# Designing a nanobody against a putative enzyme related to lactoylglutathione lyase

Target, a putative Actinomycetes enzyme related to lactoylglutathione lyase: MSRADSGTGGVQREVREGIVPKVTNLVIDCADLEVMAAFWGGLLGMKATDVSEDWLDLEPLGGNGPCLSFQRVPEGKTKKNRIHLDLGVPDVEAAGKRAESLGATPASPPMGDPSAPFRVWRDPEGNEFCLCTQT

Starting nanobody, numbered sequentially along the chain: QVQLQESGGGLVQAGGSLRLSCAASGSISVNNTTTWYRQAPGKQREWVATMFSRGLTLYASSVEGRFTLSRDNAKNTVYLQMNSLKPEDTAVYYCNLREGRRDYWGQGTQVTVSS

Modelled complex:
Amino acid sequence: MSRADSGTGGVQREVREGIVPKVTNLVIDCADLEVMAAFWGGLLGMKATDVSEDWLDLEPLGGNGPCLSFQRVPEGKTKKNRIHLDLGVPDVEAAGKRAESLGATPASPPMGDPSAPFRVWRDPEGNEFCLCTQT
Amino acid sequence: QVQLQESGGGLVQAGGSLRLSCAASGSISVNNTTTWYRQAPGKQREWVATMFSRGLTLYASSVEGRFTLSRDNAKNTVYLQMNSLKPEDTAVYYCNLREGRRDYWGQGTQVTVSS
């Protein structure tokens, strides 16, 4: 039979907002807030909006999205990240040179379609991220 | 024993300038992360500016371009130069110094900007 009728206007926004959590922060654990703020702030063109003892926020992604944030922790990174950021750029090679000048190191050769490649990089604390061709 | 001492606050007309000092005593070194916060009456404390140990300085958007951090290691003091002051800058200013996992706080210094 046909799909269920949505005649009540669907789920009220208040009910969904009360049950469905909102992503407020993407948090990167780190050893050094200064190094990470310099790198990610420089790479993304983002300023700090709050700094406290073991915490630093950058500007919200996309203006209204979650903050990119850093939390200083005692433990180090021991394995490859299971979450990473994909960063869209028009020119992966040029963006890579800029990322390298800010402190990134390459983690892979260029890969994928040669006309629209991507490349894996590491931030100064070894977290993987990708520079990806964006059209 | 006073661990951090703020000074340099006072009353100033809008458009004026003040320089706040955060002087550390004992074995505490300002060659660490120093942060200024401010709190106006009835409001929550807000972040103003941070100087990291290697010299990176960060400013809240409300003060960027008007306030400047500097450090004098010989005097064990961090300064907050506040130019083009506005009535909205009226607050008690607090200095925080982070050494490893320890936080040190001053008592605060009052800044009052009259129109």

All structures and binding effects here come from computation, not experiment.

## Trial 1

Problem: What does Leu56Asn do in the binder's CDR2?

Solution: It is expected to reduce affinity sharply, and no reliable pose emerges. Binder Leu56 rests against target Glu34 and makes a backbone hydrogen bond to it. Asparagine retains the backbone atoms, so the likely loss is leucine's nonpolar packing. The start remains the working design.

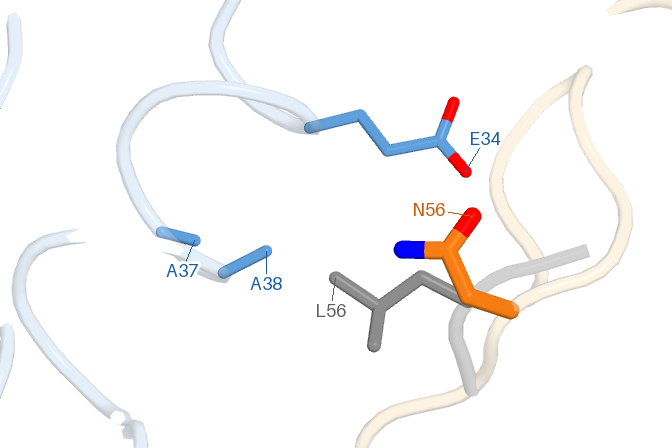
Leu56Asn near target Glu34, Ala37 and Ala38, with the old side chain gray, the new one orange and target residues blue. Each close-up shows one of several predicted models, with close polar atoms joined by dashes; some don't hold up in repeat predictions, and the text doesn't count them.

## Trial 2

Problem: How do Ser53Ile and Leu58His in CDR2 fare with Arg98Glu in CDR3?

Solution: The set is expected to reduce affinity greatly, leaving the pose uncertain. Binder Ser53 grazes target Glu34, Leu58 meets target Ala48, and Arg98 forms a salt bridge with target Asp54. Glutamate could be repelled there, though the three effects cannot be separated.

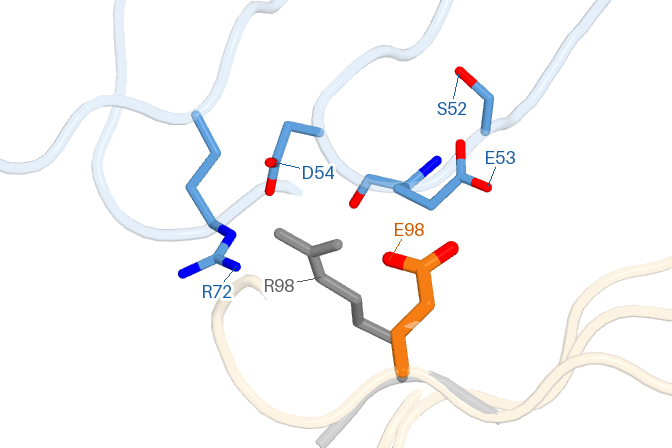
Arg98Glu beside target Ser52, Glu53, Asp54 and Arg72.

## Trial 3

Problem: What follows from Phe52Met, Arg54Phe and Asp103Gly?

Solution: They are expected to reduce affinity steeply, with no dependable pose. Binder Phe52 lies against target Leu33, Glu34 and Leu56, while binder Arg54 pairs with target Asp32 and Glu34. Losing that ring and charge may outweigh any relief from removing binder Asp103 beside the like-charged target Glu53.

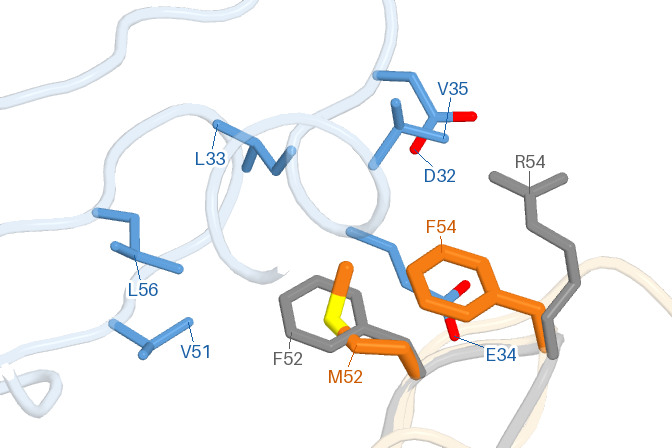
Phe52Met and Arg54Phe among target Asp32, Leu33, Glu34, Val35, Val51 and Leu56.

## Trial 4

Problem: What happens with Arg54Val and Arg98Ala?

Solution: This pair is expected to reduce affinity severely, and the binder finds no convincing placement. Small nonpolar side chains cannot replace the arginines' salt bridges to target Asp32, Glu34 and Asp54, which probably explains the loss.

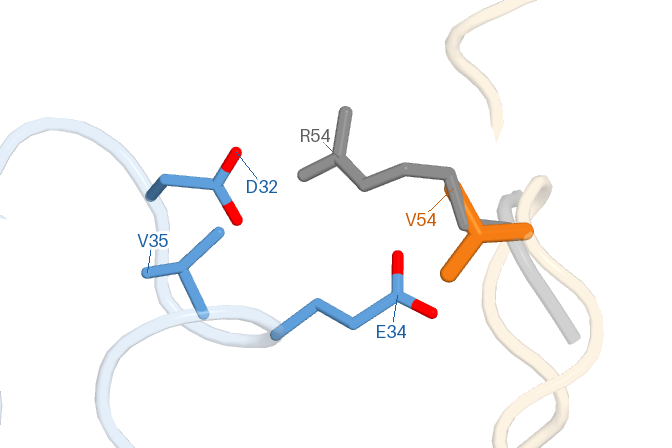
Arg54Val near target Asp32, Glu34 and Val35.

## Trial 5

Problem: And with the polar pair Arg54Asn and Arg98Gln?

Solution: These too are expected to reduce affinity greatly, without a trustworthy pose. Amides can hydrogen-bond but are neutral and shorter than arginine. At least one of the target's two acidic patches seems to need charge or reach.

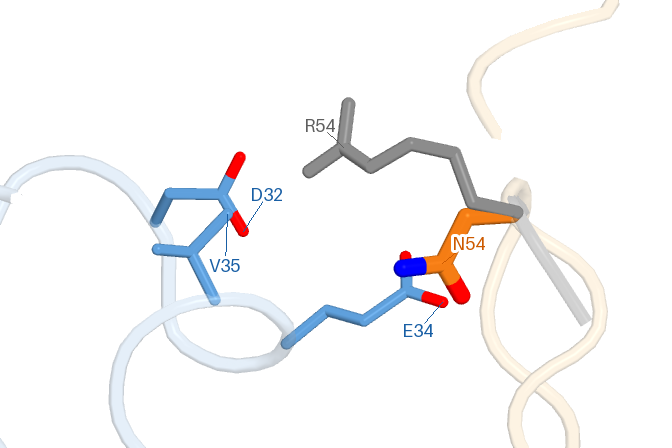
Arg54Asn near target Asp32, Glu34 and Val35.

## Trial 6

Problem: What does Phe52Asp do alone?

Solution: It is expected to reduce affinity sharply, and the pose becomes unreliable. The ring that covers target Leu33 and Leu56 gives way to a short acid, probably ill suited both to those leucines and to neighboring target Glu34.

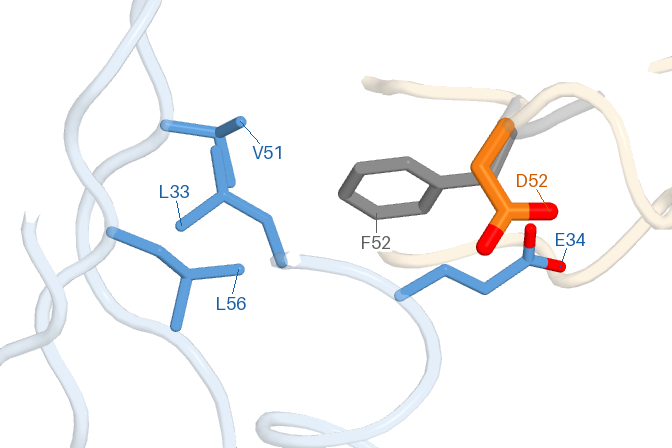
Phe52Asp facing target Leu33, Glu34, Val51 and Leu56.

## Trial 7

Problem: How does the binder respond to Leu58Gly?

Solution: The mutation is expected to reduce affinity greatly, with no settled pose. Glycine has no side chain to replace leucine against target Ala48, and its flexibility may also loosen CDR2.

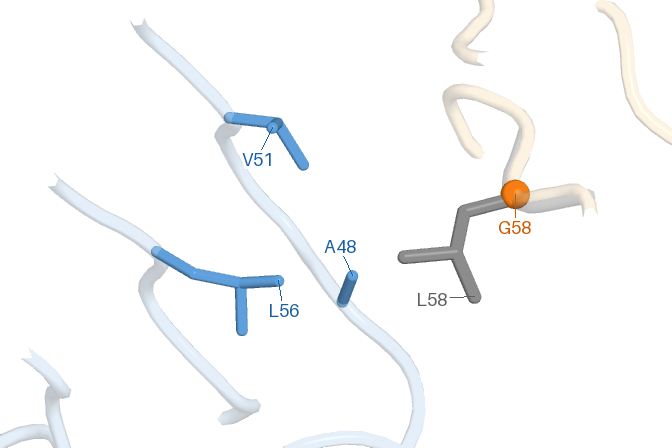
Leu58Gly near target Ala48, Val51 and Leu56.

## Trial 8

Problem: What comes of Phe52Ser, Ser53Glu and Leu56Phe, all in CDR2?

Solution: Together they are expected to reduce affinity heavily, and no credible pose results. Serine gives up the ring's packing, glutamate brings negative charge near target Glu34, and phenylalanine may crowd that same residue. Any of these could contribute.

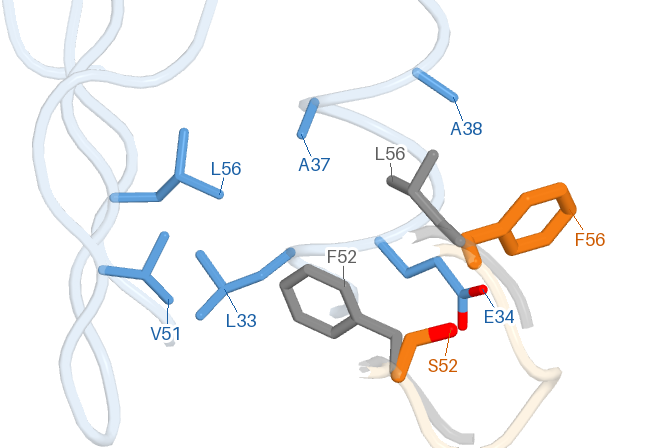
Leu56Phe and Phe52Ser around target Leu33, Glu34, Ala37, Ala38, Val51 and Leu56.

## Trial 9

Problem: What is the effect of Asn31Asp in CDR1?

Solution: It is expected to enhance affinity, and the variant becomes the working design. The mutation adds a negative charge with little change in shape. Neither side chain touches the target consistently, so contacts do not explain the gain.

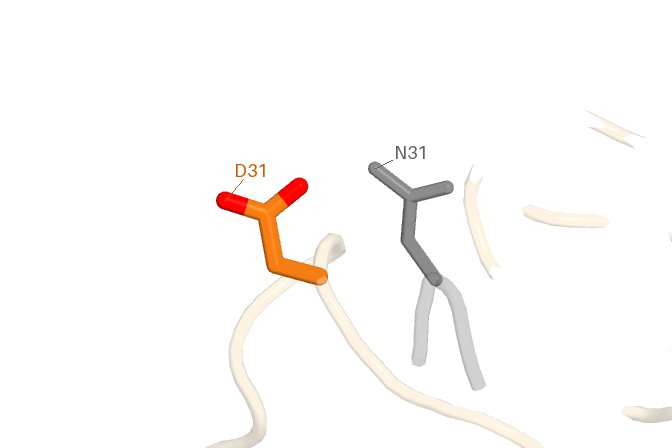
Asn31Asp, with no target residue close enough to draw.

## Trial 10

Problem: How do Leu56Asn, Leu58Tyr and Asn96His perform together?

Solution: They are expected to reduce affinity greatly, leaving no reliable pose. The binder loses the leucines that meet target Glu34 and Ala48, and the CDR3 asparagine that skims target Glu53. Given trial 1, Leu56Asn could be enough to account for this.

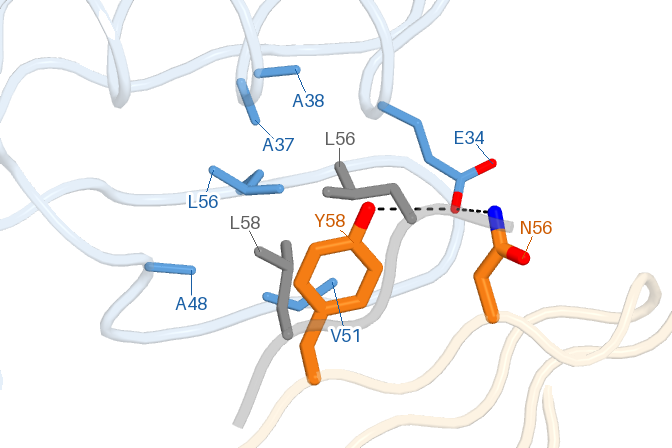
Leu58Tyr and Leu56Asn near target Glu34, Ala37, Ala38, Ala48, Val51 and Leu56.

## Trial 11

Problem: What about Phe52Tyr with Asn96Gly and Arg101Gly in CDR3?

Solution: The combination is expected to reduce affinity sharply. Tyrosine still covers target Leu33, Glu34 and Leu56, but the glycines lose faint contacts with target Glu53 and Pro74. Binder framework residue Tyr37 also loses its hydrogen bond to the backbone of target Val51, suggesting a subtly shifted fit.

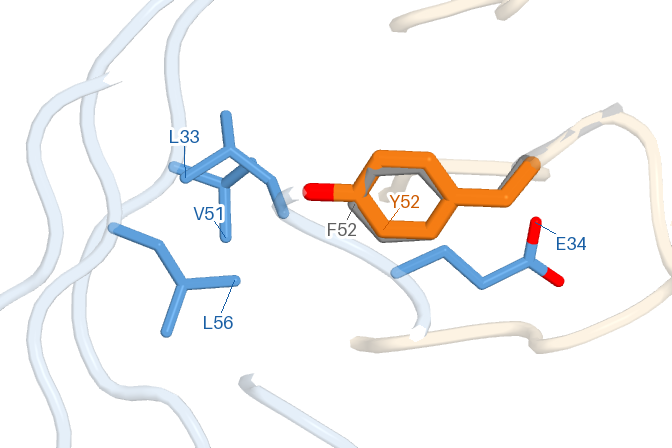
Phe52Tyr beside target Leu33, Glu34, Val51 and Leu56.

## Trial 12

Problem: What do the conservative mutations Ile28Val and Arg98Lys do?

Solution: They are expected to reduce affinity. Binder position 28, in CDR1, makes no lasting target contact either way. Lysine keeps the packing against target Glu53 and the salt bridge to Asp54, and avoids the like charge of target Arg72. The contacts leave the decline unexplained.

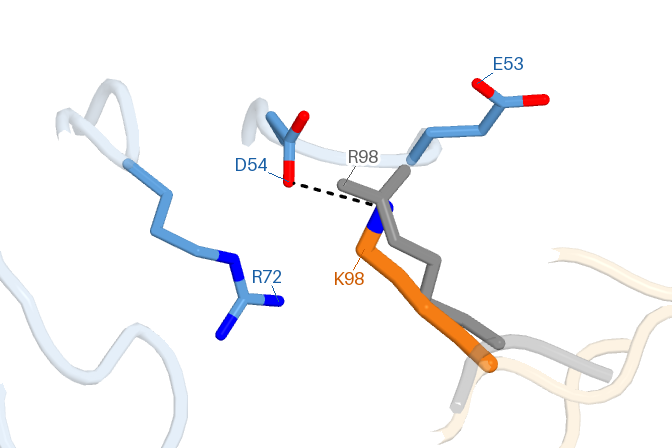
Arg98Lys near target Glu53, Asp54 and Arg72.

## Trial 13

Problem: What if Arg98Lys is paired with Ser29Val?

Solution: This is expected to reduce affinity greatly, and the pose is doubtful. Binder Ser29 has no stable target contact. Since lysine keeps its salt bridge in trial 12, valine may be disturbing CDR1 itself, though its effect is not isolated.

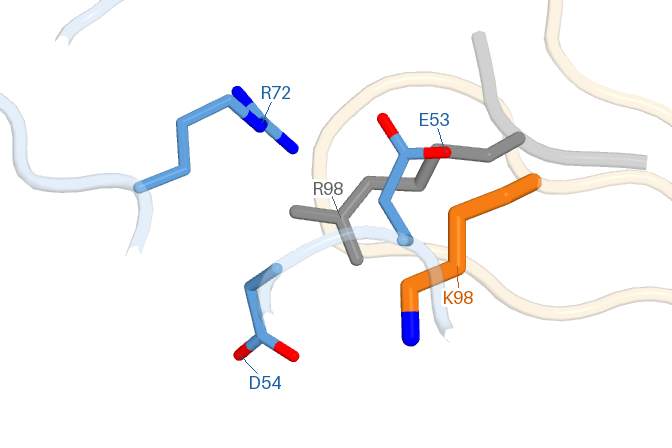
Arg98Lys beside target Glu53, Asp54 and Arg72.

## Trial 14

Problem: How do Arg101Asp and Asp103Gly affect the design?

Solution: These CDR3 mutations are expected to enhance affinity, and both join the working design. Position 101 loses its glancing contact with target Pro74, while Gly103 only brushes target Glu53. That glutamate now packs and hydrogen-bonds with binder Asn96 and gains a salt bridge with binder Arg98. Removing the repelling Asp103 plausibly allows this, but neither mutation is tested alone.

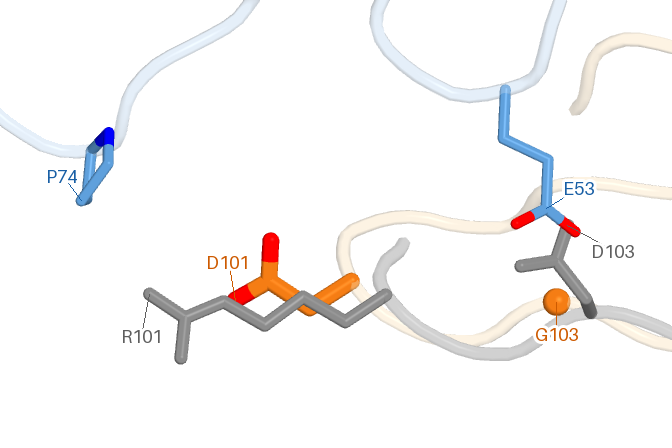
Asp103Gly and Arg101Asp with target Glu53 and Pro74.

## Trial 15

Problem: What results from Phe52Tyr, Arg54His and Tyr59Trp?

Solution: The trio is expected to reduce affinity steeply, with no dependable pose. Histidine, shorter and mostly neutral, is unlikely to maintain the salt bridges to target Asp32 and Glu34. The larger aromatics may also fit poorly, at position 52 against the target's leucines and at 59, which just reaches target Ala48.

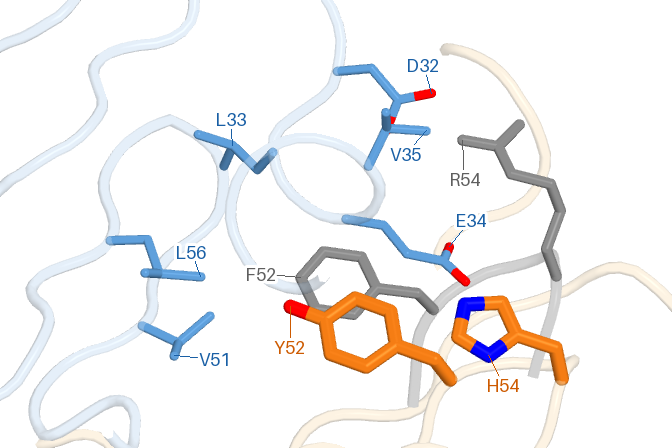
Phe52Tyr and Arg54His among target Asp32, Leu33, Glu34, Val35, Val51 and Leu56.

## Trial 16

Problem: How do Ile28Val, Thr57Pro and Arg98Lys fare?

Solution: They are expected to reduce affinity severely, and the binder's placement is uncertain. Arg98 now bridges target Glu53 and Asp54, whereas binder Ile28 and Thr57 make no lasting contact. Proline might distort the backbone between the binder's Leu56 and Leu58.

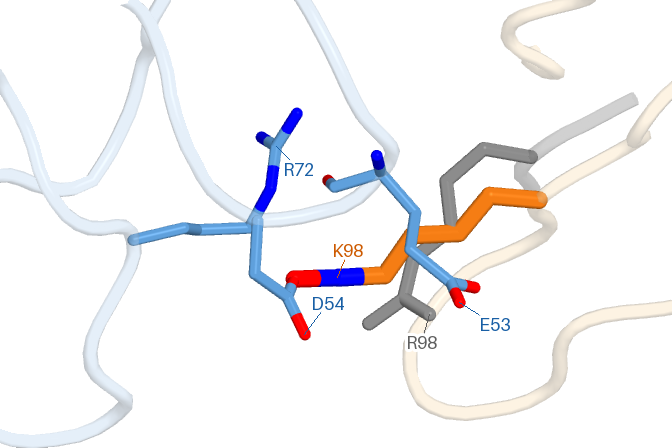
Arg98Lys with target Glu53, Asp54 and Arg72.

## Trial 17

Problem: What do Val30Ser, Arg98Lys and Arg102Asp do together?

Solution: They are expected to enhance affinity, and all enter the working design. Lysine keeps both salt bridges, to target Glu53 and Asp54, and stays near target Arg72. Binder Gly100 regains a backbone hydrogen bond to Arg72 that is present in the starting design. Binder positions 30 and 102 have no steady target contact before or after. No single mutation can be credited, and lysine's value appears to depend on context.

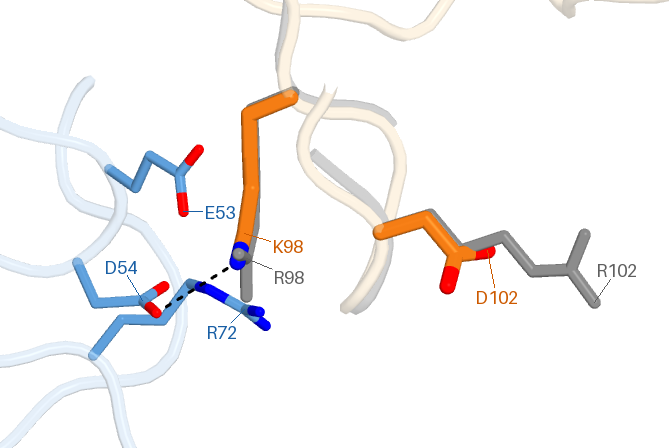
Arg98Lys and Arg102Asp with target Glu53, Asp54 and Arg72.

## What the target wants

The best design overall carries Val30Ser, Asn31Asp, Arg98Lys, Arg101Asp, Arg102Asp and Asp103Gly. It has a confidently predicted interface and is expected to enhance affinity greatly over the start.

Final sequence: QVQLQESGGGLVQAGGSLRLSCAASGSISSDNTTTWYRQAPGKQREWVATMFSRGLTLYASSVEGRFTLSRDNAKNTVYLQMNSLKPEDTAVYYCNLKEGDDGYWGQGTQVTVSS

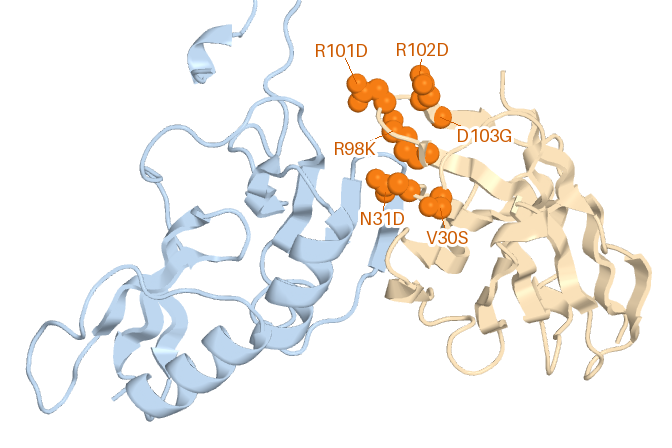
The final complex, with the target pale blue, the binder pale orange and side chains that differ from the start as orange spheres.

The predictions favor preserving the binder's CDR2: phenylalanine at 52 against the target's leucines, arginine at 54 for target Asp32 and Glu34, and leucines at 56 and 58. Binder Gly55 and Leu56 also hold target Glu34 through backbone hydrogen bonds. Binder Tyr37, Trp47 and Thr50 meet target Val51, and binder Glu64 pairs with target Lys47, though these positions go untested.

In CDR3, the models favor a long positive side chain at 98 for target Glu53 and Asp54, supported by binder Asn96. Target Arg72 engages the backbone of binder Gly100 and, in the final model, forms a salt bridge with binder Asp101.

The predictions argue against small or polar replacements for CDR2's hydrophobic side chains, against removing the positive charges at binder positions 54 and 98, and tentatively against an acid at 103, beside target Glu53.